# Side-chain swaps in a minibinder for a PhiE125 gp8 family phage protein

The target is a PhiE125 gp8 family phage protein from Alphaproteobacteria.

Target sequence: MRVIEAGEIPAGVDLADFKRSVHIAAEDLDDDGALQLALQSAEAVVATATGRPLAPRAVEFVVVRGAWRRWWFPVLPVQELLALAVDDGAGGWIDQPLDGAWVQQAHDEPQLVLGASWAGHGVPGELLRVQARVGGADNSVVNRSRQAIFLLAKEWFEAGISIEGEEAPRLSFGVRLLMKQARYQRPCEVA

Starting binder: QSFSEEALEYFELLFKKYEKDELKEAADDDDDEEDEEEFRKELKKRFKKDRKFIESVAKQIQQ

Folding the sequences together gives this model.
């Protein structure tokens, strides 16, 4: 998965909420730059680890086309299918129509469906590029994701103010547990 | 694509923004070029440390 929108880094958590959670006064702006860096970095790590980004973003996937008509996204929720393209055999991409392709989101298990009427080019074994808008705060484990983000951001900020150690700090058990509980289990692993 | 590559890609974007904002703030102070150069060294040290932390997190999650 790769983020394809330039410019803005999506943020699904609020710095003011984070400052309250670590007992820093709203008027105390001294560390806001470092706090924001820790917070958004923690959000990015948790989004990747769980497959449940809180802030919507445009992303791309490159998959082997094969014979399948259904492909489970590795992340949820999927808000919108943006584009499909096939490789041209020369390092380029050929845009494909979206008519007859859709996202089916039953039971928080989003699938790309290539319907029988989909007129796209595809030879089994070639690459398909899927671009979609993914993420959002309305998922079944949003509170655990937020708790994991805040706890990781706190640990990250505190480690960043310690200059003497060059070794990476270890994740706390609490952060590991929260992320494990929030992790999306992709259905195609069961097939 | 590994977990660490995706997380590092996001972190590098975030750090570039943080670095740009911090250097702009430092440049708006007095004409203290030695302090600005020392601050740039500190930012590079923070980048390396934070990058190592993300790599460590990726390893710990996969266990």
């Amino acid at each position: 998965m790769r983020v394809i929108e330039a410019g803005e880094i999506p943020a699904g958590v609020d710095l003011a909420d984070f400052k309250r959670s670590v007992h820093i006064a709203a008027e105390d702006l001294d560390d806001d730059g470092a706090l924001q860096l820790a917070l958004q970095s923690a959000e990015a790590v948790v989004a990747t680890a769980t497959g449940r980004p809180l802030a919507p973003r445009a992303v791309e996937f490159v998959v082997v086309r094969g014979a399948w008509r259904r492909w489970w996204f590795p992340v949820l929720p999927v808000q919108e299918l943006l584009a499909l393209a096939v490789d041209d055999g020369a390092g380029g991409w050929i845009d494909q129509p979206l008519d007859g392709a859709w996202v089916q989101q039953a039971h928080d298990e989003p699938q790309l469906v290539l319907g029988a009427s989909w007129a796209g080019h595809g030879v089994p074994g070639e690459l398909l590029r899927v671009q979609a808008r993914v993420g959002g705060a309305d998922n079944s484990v949003v509170n655990r994701s937020r708790q994991a983000i805040f706890l990781l951001a706190k640990e990250w900020f505190e480690a960043g103010i310690s200059i003497e150690g060059e070794e990476a700090p270890r994740l706390s058990f609490g952060v590991r547990l929260l992320m494990k509980q929030a992790r999306y289990q992709r259905p195609c692993e069961v097939a | 694509q590994s977990f660490s590559e995706e997380a590092l890609e996001y972190f590098e974007l975030l750090f570039k923004k943080y670095e740009k904002d911090e250097l702009k703030e430092a440049a708006d102070d007095d004409d203290d070029e030695e302090d600005e150069e020392e601050f740039r060294k500190e930012l590079k040290k923070r980048f390396k440390k934070d990058r190592k932390f993300i790599e460590s997190v990726a390893k710990q999650i996969q266990q």

All structures and binding outcomes here are computed predictions, not measurements.

## E22->D and Q63->R

Q: The template, meaning the best design so far, is initially the starting binder. Its E22, in helix 1, grazes target G33, while its terminal Q63 has no lasting contact. Is the predicted effect of E22->D with Q63->R enhancing, neutral or detrimental?

A: Strongly detrimental. The variant cannot be placed reliably on the target, so the template stays. Such sparse contacts do not explain the loss.

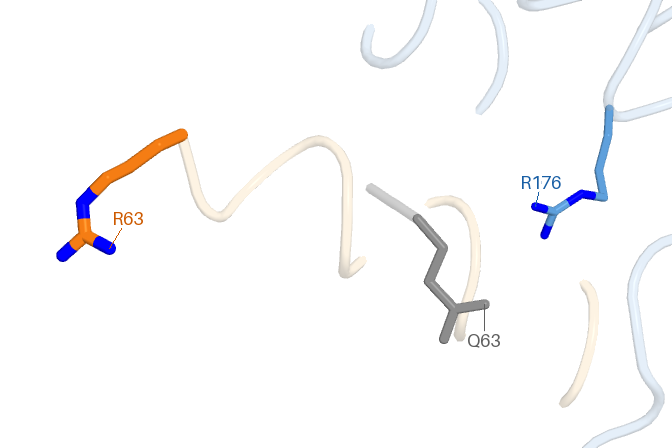
Binder swap Q63->R near target R176, with the old side chain gray, the new one orange and target residues blue. Dashes in these pictures mark polar contacts in a single prediction; the text goes by what most predictions agree on, which may be fewer bonds.

## Q1->R and K49->L

Q: Binder Q1 hydrogen-bonds to the backbone of target M1, and binder K49, in helix 2, to that of target A159 and G165. Is the Q1->R, K49->L variant predicted to bind more strongly?

A: No, far more weakly, with no dependable binding position. Leucine's side chain cannot donate hydrogen bonds, which may matter, but Q1->R could also contribute.

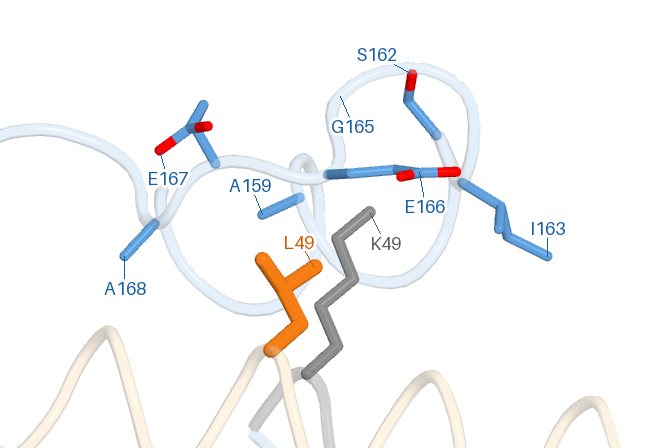
K49->L beside target A159, S162 and G165.

## V57->I and I61->L

Q: In binder helix 2, V57 touches target L171, and I61 touches target A49 and M179. Do V57->I and I61->L leave predicted binding intact?

A: Yes, and they improve it, making this the template. I57 keeps L171 and also reaches target V45, while L61 keeps M179 and trades A49 for target K180. Isoleucine's extra carbon may fill a hydrophobic gap, though neither swap is tested alone.

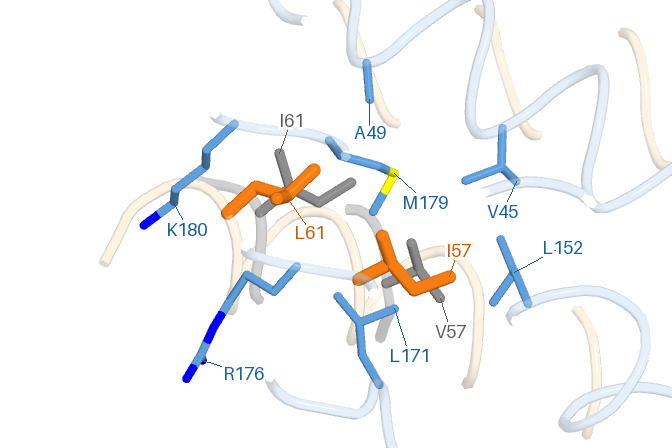
V57->I and I61->L among target V45, L171, M179 and K180.

## L14->I and I54->A

Q: Binder L14, in helix 1, meets target I9, Q40 and S41, and binder I54 rests against target W156. Does predicted binding rise after L14->I and I54->A?

A: No, it falls steeply, and the binder's placement becomes uncertain. Alanine offers the tryptophan ring much less surface, and isoleucine branches closer to the backbone than leucine. Either could spoil the fit.

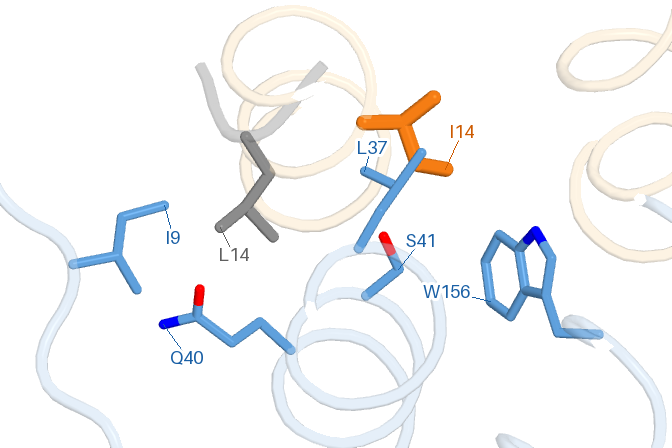
L14->I near target I9, Q40 and S41.

## F3->D and A7->V

Q: Early in helix 1, binder F3 covers target V45, T48 and A49, while binder A7 only brushes V45 and T48. Are F3->D and A7->V tolerated without loss of predicted affinity?

A: No, much is lost, and no convincing complex emerges. Replacing an aromatic ring with a charge on this largely nonpolar patch is a plausible cause, although the swaps come together.

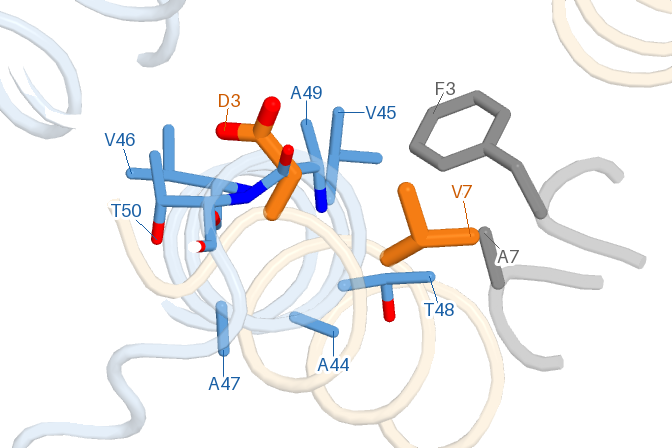
F3->D and A7->V facing target V45, T48 and A49.

## E42->N and I54->E

Q: In helix 2, binder E42 skims target I163, and I54 leans on target W156. How would you classify the predicted effect of E42->N with I54->E?

A: Severely detrimental, with no reliable placement. Both alanine and glutamate at position 54 accompany large losses, suggesting that W156 needs a substantial hydrophobic neighbor. Each comes with another swap, so this remains an inference.

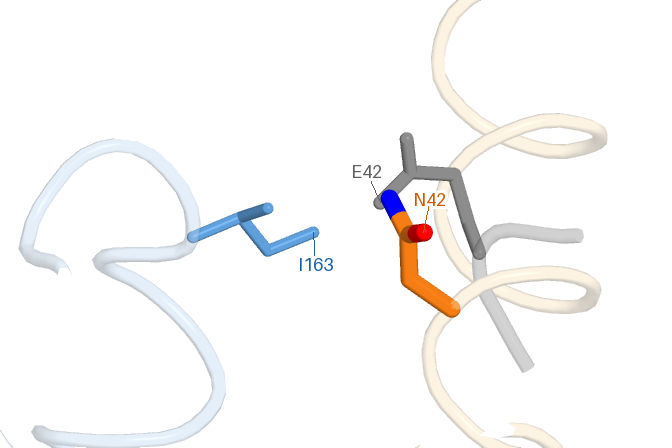
E42->N beside target I163.

## Y10->E and F53->Y

Q: Binder Y10 touches target V3, I9 and A44 and hydrogen-bonds to target R57. Binder F53 lies against target L152, W156, P169 and R170. Is the Y10->E, F53->Y variant predicted to bind more strongly?

A: Yes, and it becomes the template. E10 gives up V3 and I9, keeps A44 and forms a salt bridge with R57. Y53 retains all but R170. Elsewhere, binder K17 gains target E8, and binder L14 loses target I9 and S41. Pairing opposite charges while preserving the aromatic ring may explain the shared gain.

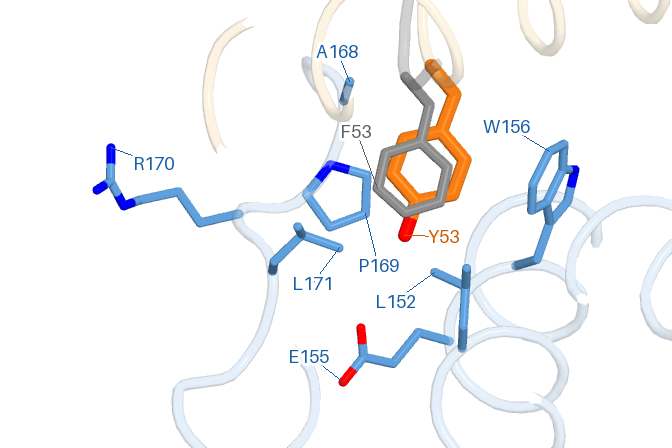
F53->Y among target L152, W156, P169 and R170.

## L14->V and F15->W

Q: Binder L14 now touches target Q40, and its neighbor F15 touches target L37. Do L14->V and F15->W leave predicted binding intact?

A: No, they impair it, so the template stays. V14 and W15 keep the same partners. Binder A7 gains target T48 as binder E6 loses it, binder F11 meets target S41, and binder K17 forms a salt bridge with target E8. These contacts do not explain the decline, though a smaller side chain beside a bulkier one may seat the helix less well.

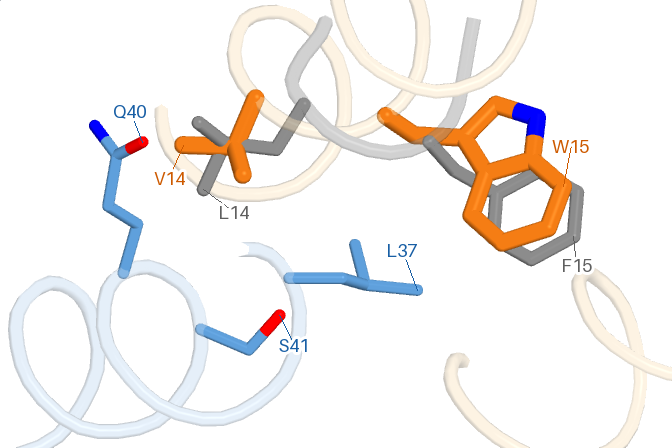
L14->V and F15->W against target L37, Q40 and S41.

## F15->I and K49->W

Q: Binder F15 sits against target L37, and binder K49 now hydrogen-bonds to the backbone of target A159 and S162. Does predicted binding rise after F15->I and K49->W?

A: No, it drops sharply, leaving the binding position unresolved. Like leucine, tryptophan lacks lysine's flexible reach and charged tip, which may suit this loop. Losing the ring at position 15 could matter too.

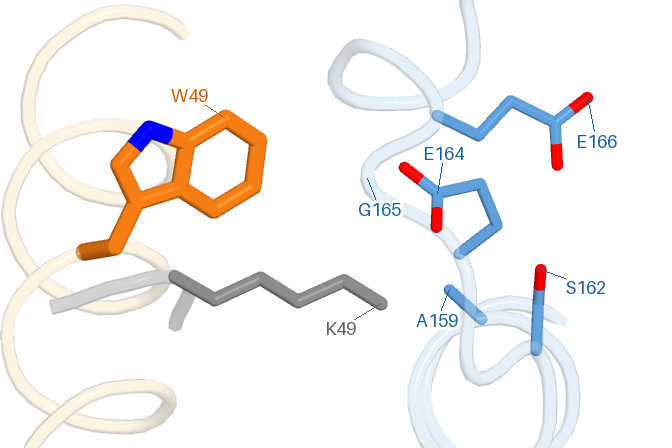
K49->W near target A159, S162 and G165.

## Y53->L and Q60->E

Q: Binder Y53 contacts target L152, W156 and P169. Binder Q60 touches target R170 and L171, hydrogen-bonds to the L171 backbone, and bonds through its own backbone to target R176. Are Y53->L and Q60->E tolerated without loss of predicted affinity?

A: No, the loss is large and the complex uncertain. Leucine lacks a flat aromatic face, and glutamate lacks glutamine's hydrogen-bond donor, so either may be responsible.

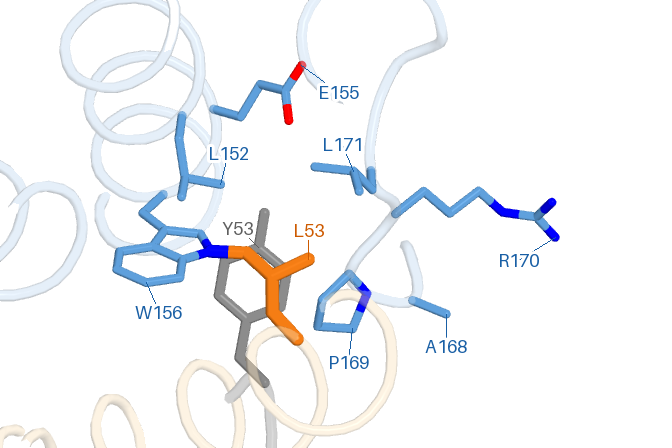
Y53->L among target L152, W156 and P169.

## E10->D and L14->V

Q: Binder E10 touches target A44 and pairs with target R57, while binder L14 meets target Q40. Is the predicted effect of E10->D with L14->V enhancing, neutral or detrimental?

A: Highly detrimental, with no trustworthy placement. V14 still allowed a defined complex alongside W15, which casts suspicion on D10. Aspartate keeps the charge but may be too short to reach R57 well.

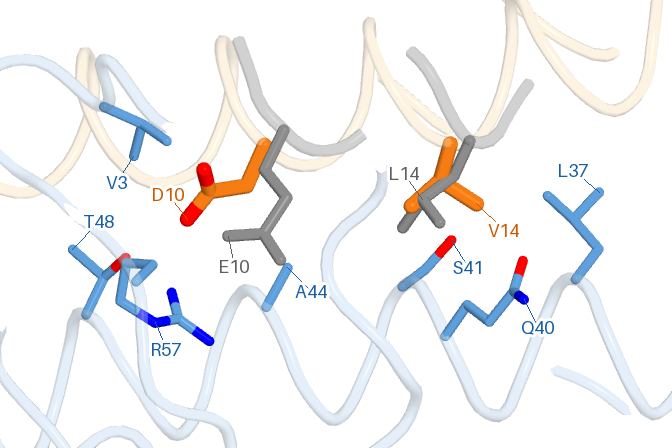
E10->D and L14->V near target Q40, A44 and R57.

## E10->D and F15->L

Q: Binder E10 bridges to target R57 beside A44, and binder F15 covers target L37. Is the E10->D, F15->L variant predicted to bind more strongly?

A: No, much more weakly, without a settled position. This again fits a need for reach at position 10, although leucine may also cover L37 less well than phenylalanine.

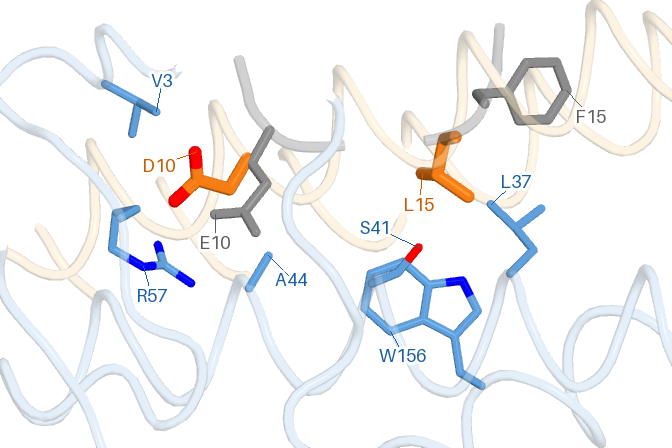
E10->D and F15->L near target L37, A44 and R57.

## E10->Y and L14->Q

Q: Binder E10 contacts target A44 and R57, and L14, a helical turn away, contacts target Q40. Do E10->Y and L14->Q leave predicted binding intact?

A: No, they impair it badly, and no credible complex forms. Tyrosine forfeits the salt bridge, but earlier templates accommodate it, so the polar glutamine at position 14 probably contributes.

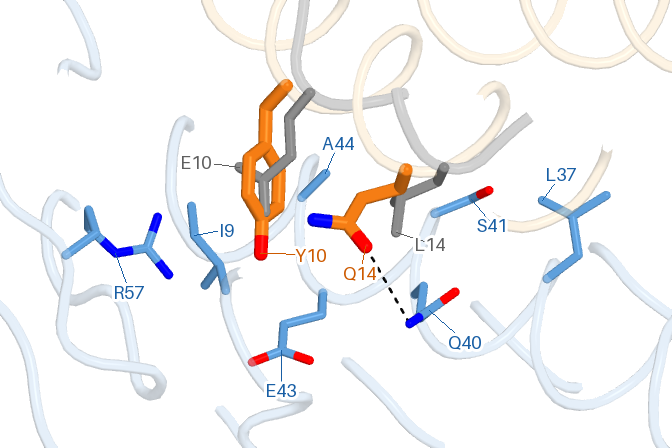
E10->Y and L14->Q near target Q40, A44 and R57.

## A7->V and L13->I

Q: Binder A7 lightly touches target V45 and T48, while binder L13 now has no persistent contact. Does predicted binding rise after A7->V and L13->I?

A: Yes, it rises, and this variant becomes the template. V7 nestles against target A44, V45 and T48, I13 stays off the interface, and binder F11 loses target W156. Valine's added methyl groups plausibly fill spare room, though I13 could help indirectly. This also points to F3->D as the trouble in the earlier pairing with A7->V.

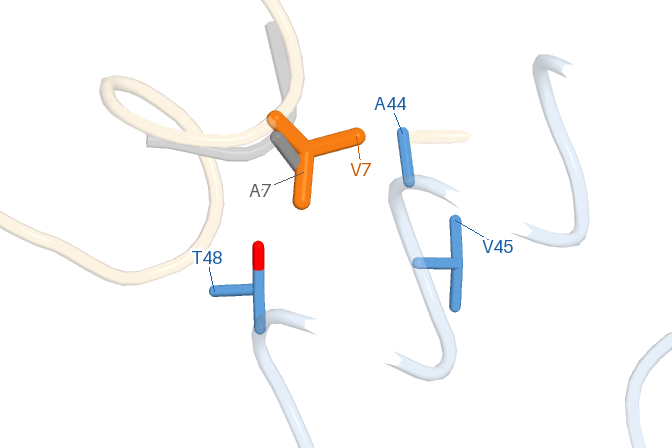
A7->V against target A44, V45 and T48.

## L14->I and Q62->I

Q: Binder L14 touches target Q40, and binder Q62, at the end of helix 2, has no consistent partner. Are L14->I and Q62->I tolerated without loss of predicted affinity?

A: No, it falls greatly, and the placement is unreliable. Every replacement of L14 so far accompanies a loss, suggesting that leucine's shape matters, but Q62->I may share the blame.

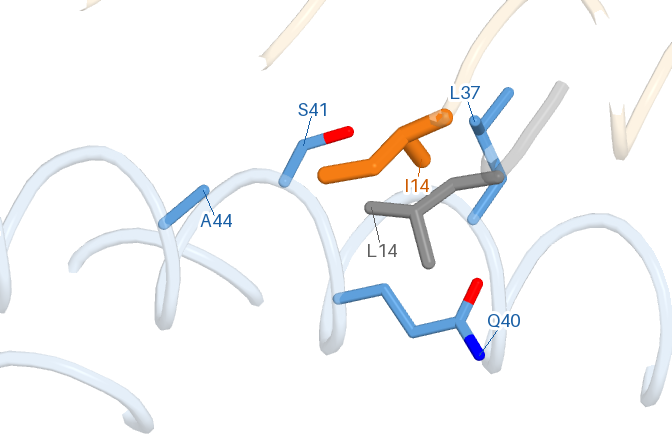
L14->I near target L37, Q40 and S41.

## E19->R and Q62->I

Q: Neither binder E19, in helix 1, nor Q62 makes a stable target contact. How would you classify the predicted effect of E19->R with Q62->I?

A: Strongly detrimental, with no clear binding position. Contacts offer no explanation. The charge reversal or an exposed isoleucine might disturb the binder itself.

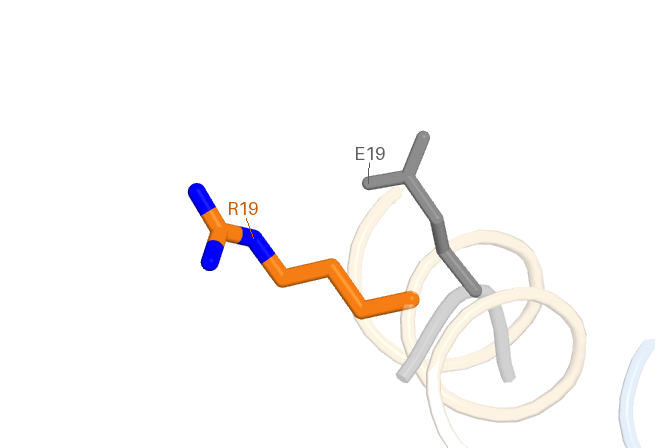
E19->R, with no target residue near enough to draw.

## L14->I and I54->A on the current template

Q: Binder L14 meets target Q40, and binder I54 meets target W156. Is the L14->I, I54->A variant predicted to bind more strongly in this background?

A: No, far more weakly, again without a reliable placement. The intervening gains evidently cannot offset this pair, and the template stays.

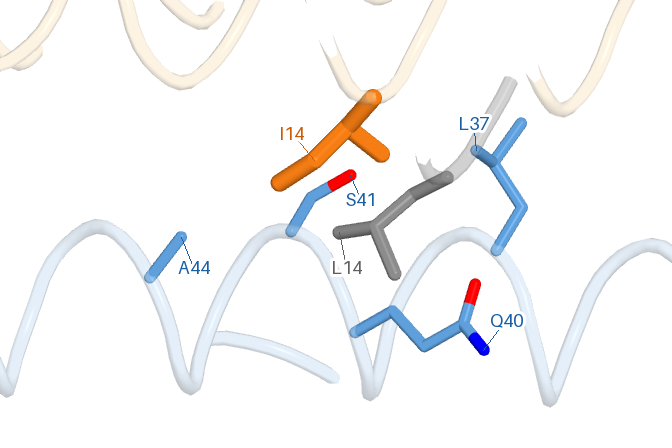
L14->I beside target L37, Q40, S41 and A44.

## What the predictions favor

The best design carries A7->V, Y10->E, L13->I, F53->Y, V57->I and I61->L. It is predicted to bind far better than the starting binder, with a confidently modelled interface.

Final binder: QSFSEEVLEEFEILFKKYEKDELKEAADDDDDEEDEEEFRKELKKRFKKDRKYIESIAKQLQQ

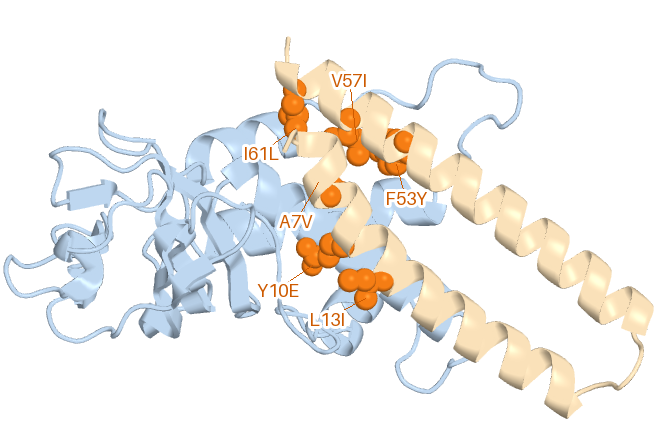
The final complex, with the target pale blue, the binder pale orange and side chains that differ from the start as orange spheres.

On binder helix 1, the predictions favor aromatic F3 and compact, hydrophobic V7 over the target patch around V45 and T48. They favor leucine at 14 against target Q40, and retain rings at 15 and 18 against target L37. Charges belong opposite their partners: binder E10 with target R57, and binder K17 with target E8.

On helix 2, aromatic Y53 and hydrophobic I54 surround target W156, which also hydrogen-bonds to binder D50. Aliphatic I57 and L61 cover target V45, L171 and M179. Binder Q60 hydrogen-bonds to the target backbone at L171, and flexible K49 lies against the loop at target G160.

The predictions disfavor charge at binder positions 3 and 54, shortening E10 or I54, replacing L14 or F15, losing the ring at 53, and hydrophobic residues at 49. All these inferences rest on paired swaps. Even positions with little target contact deserve care, since changing them can bring large predicted losses.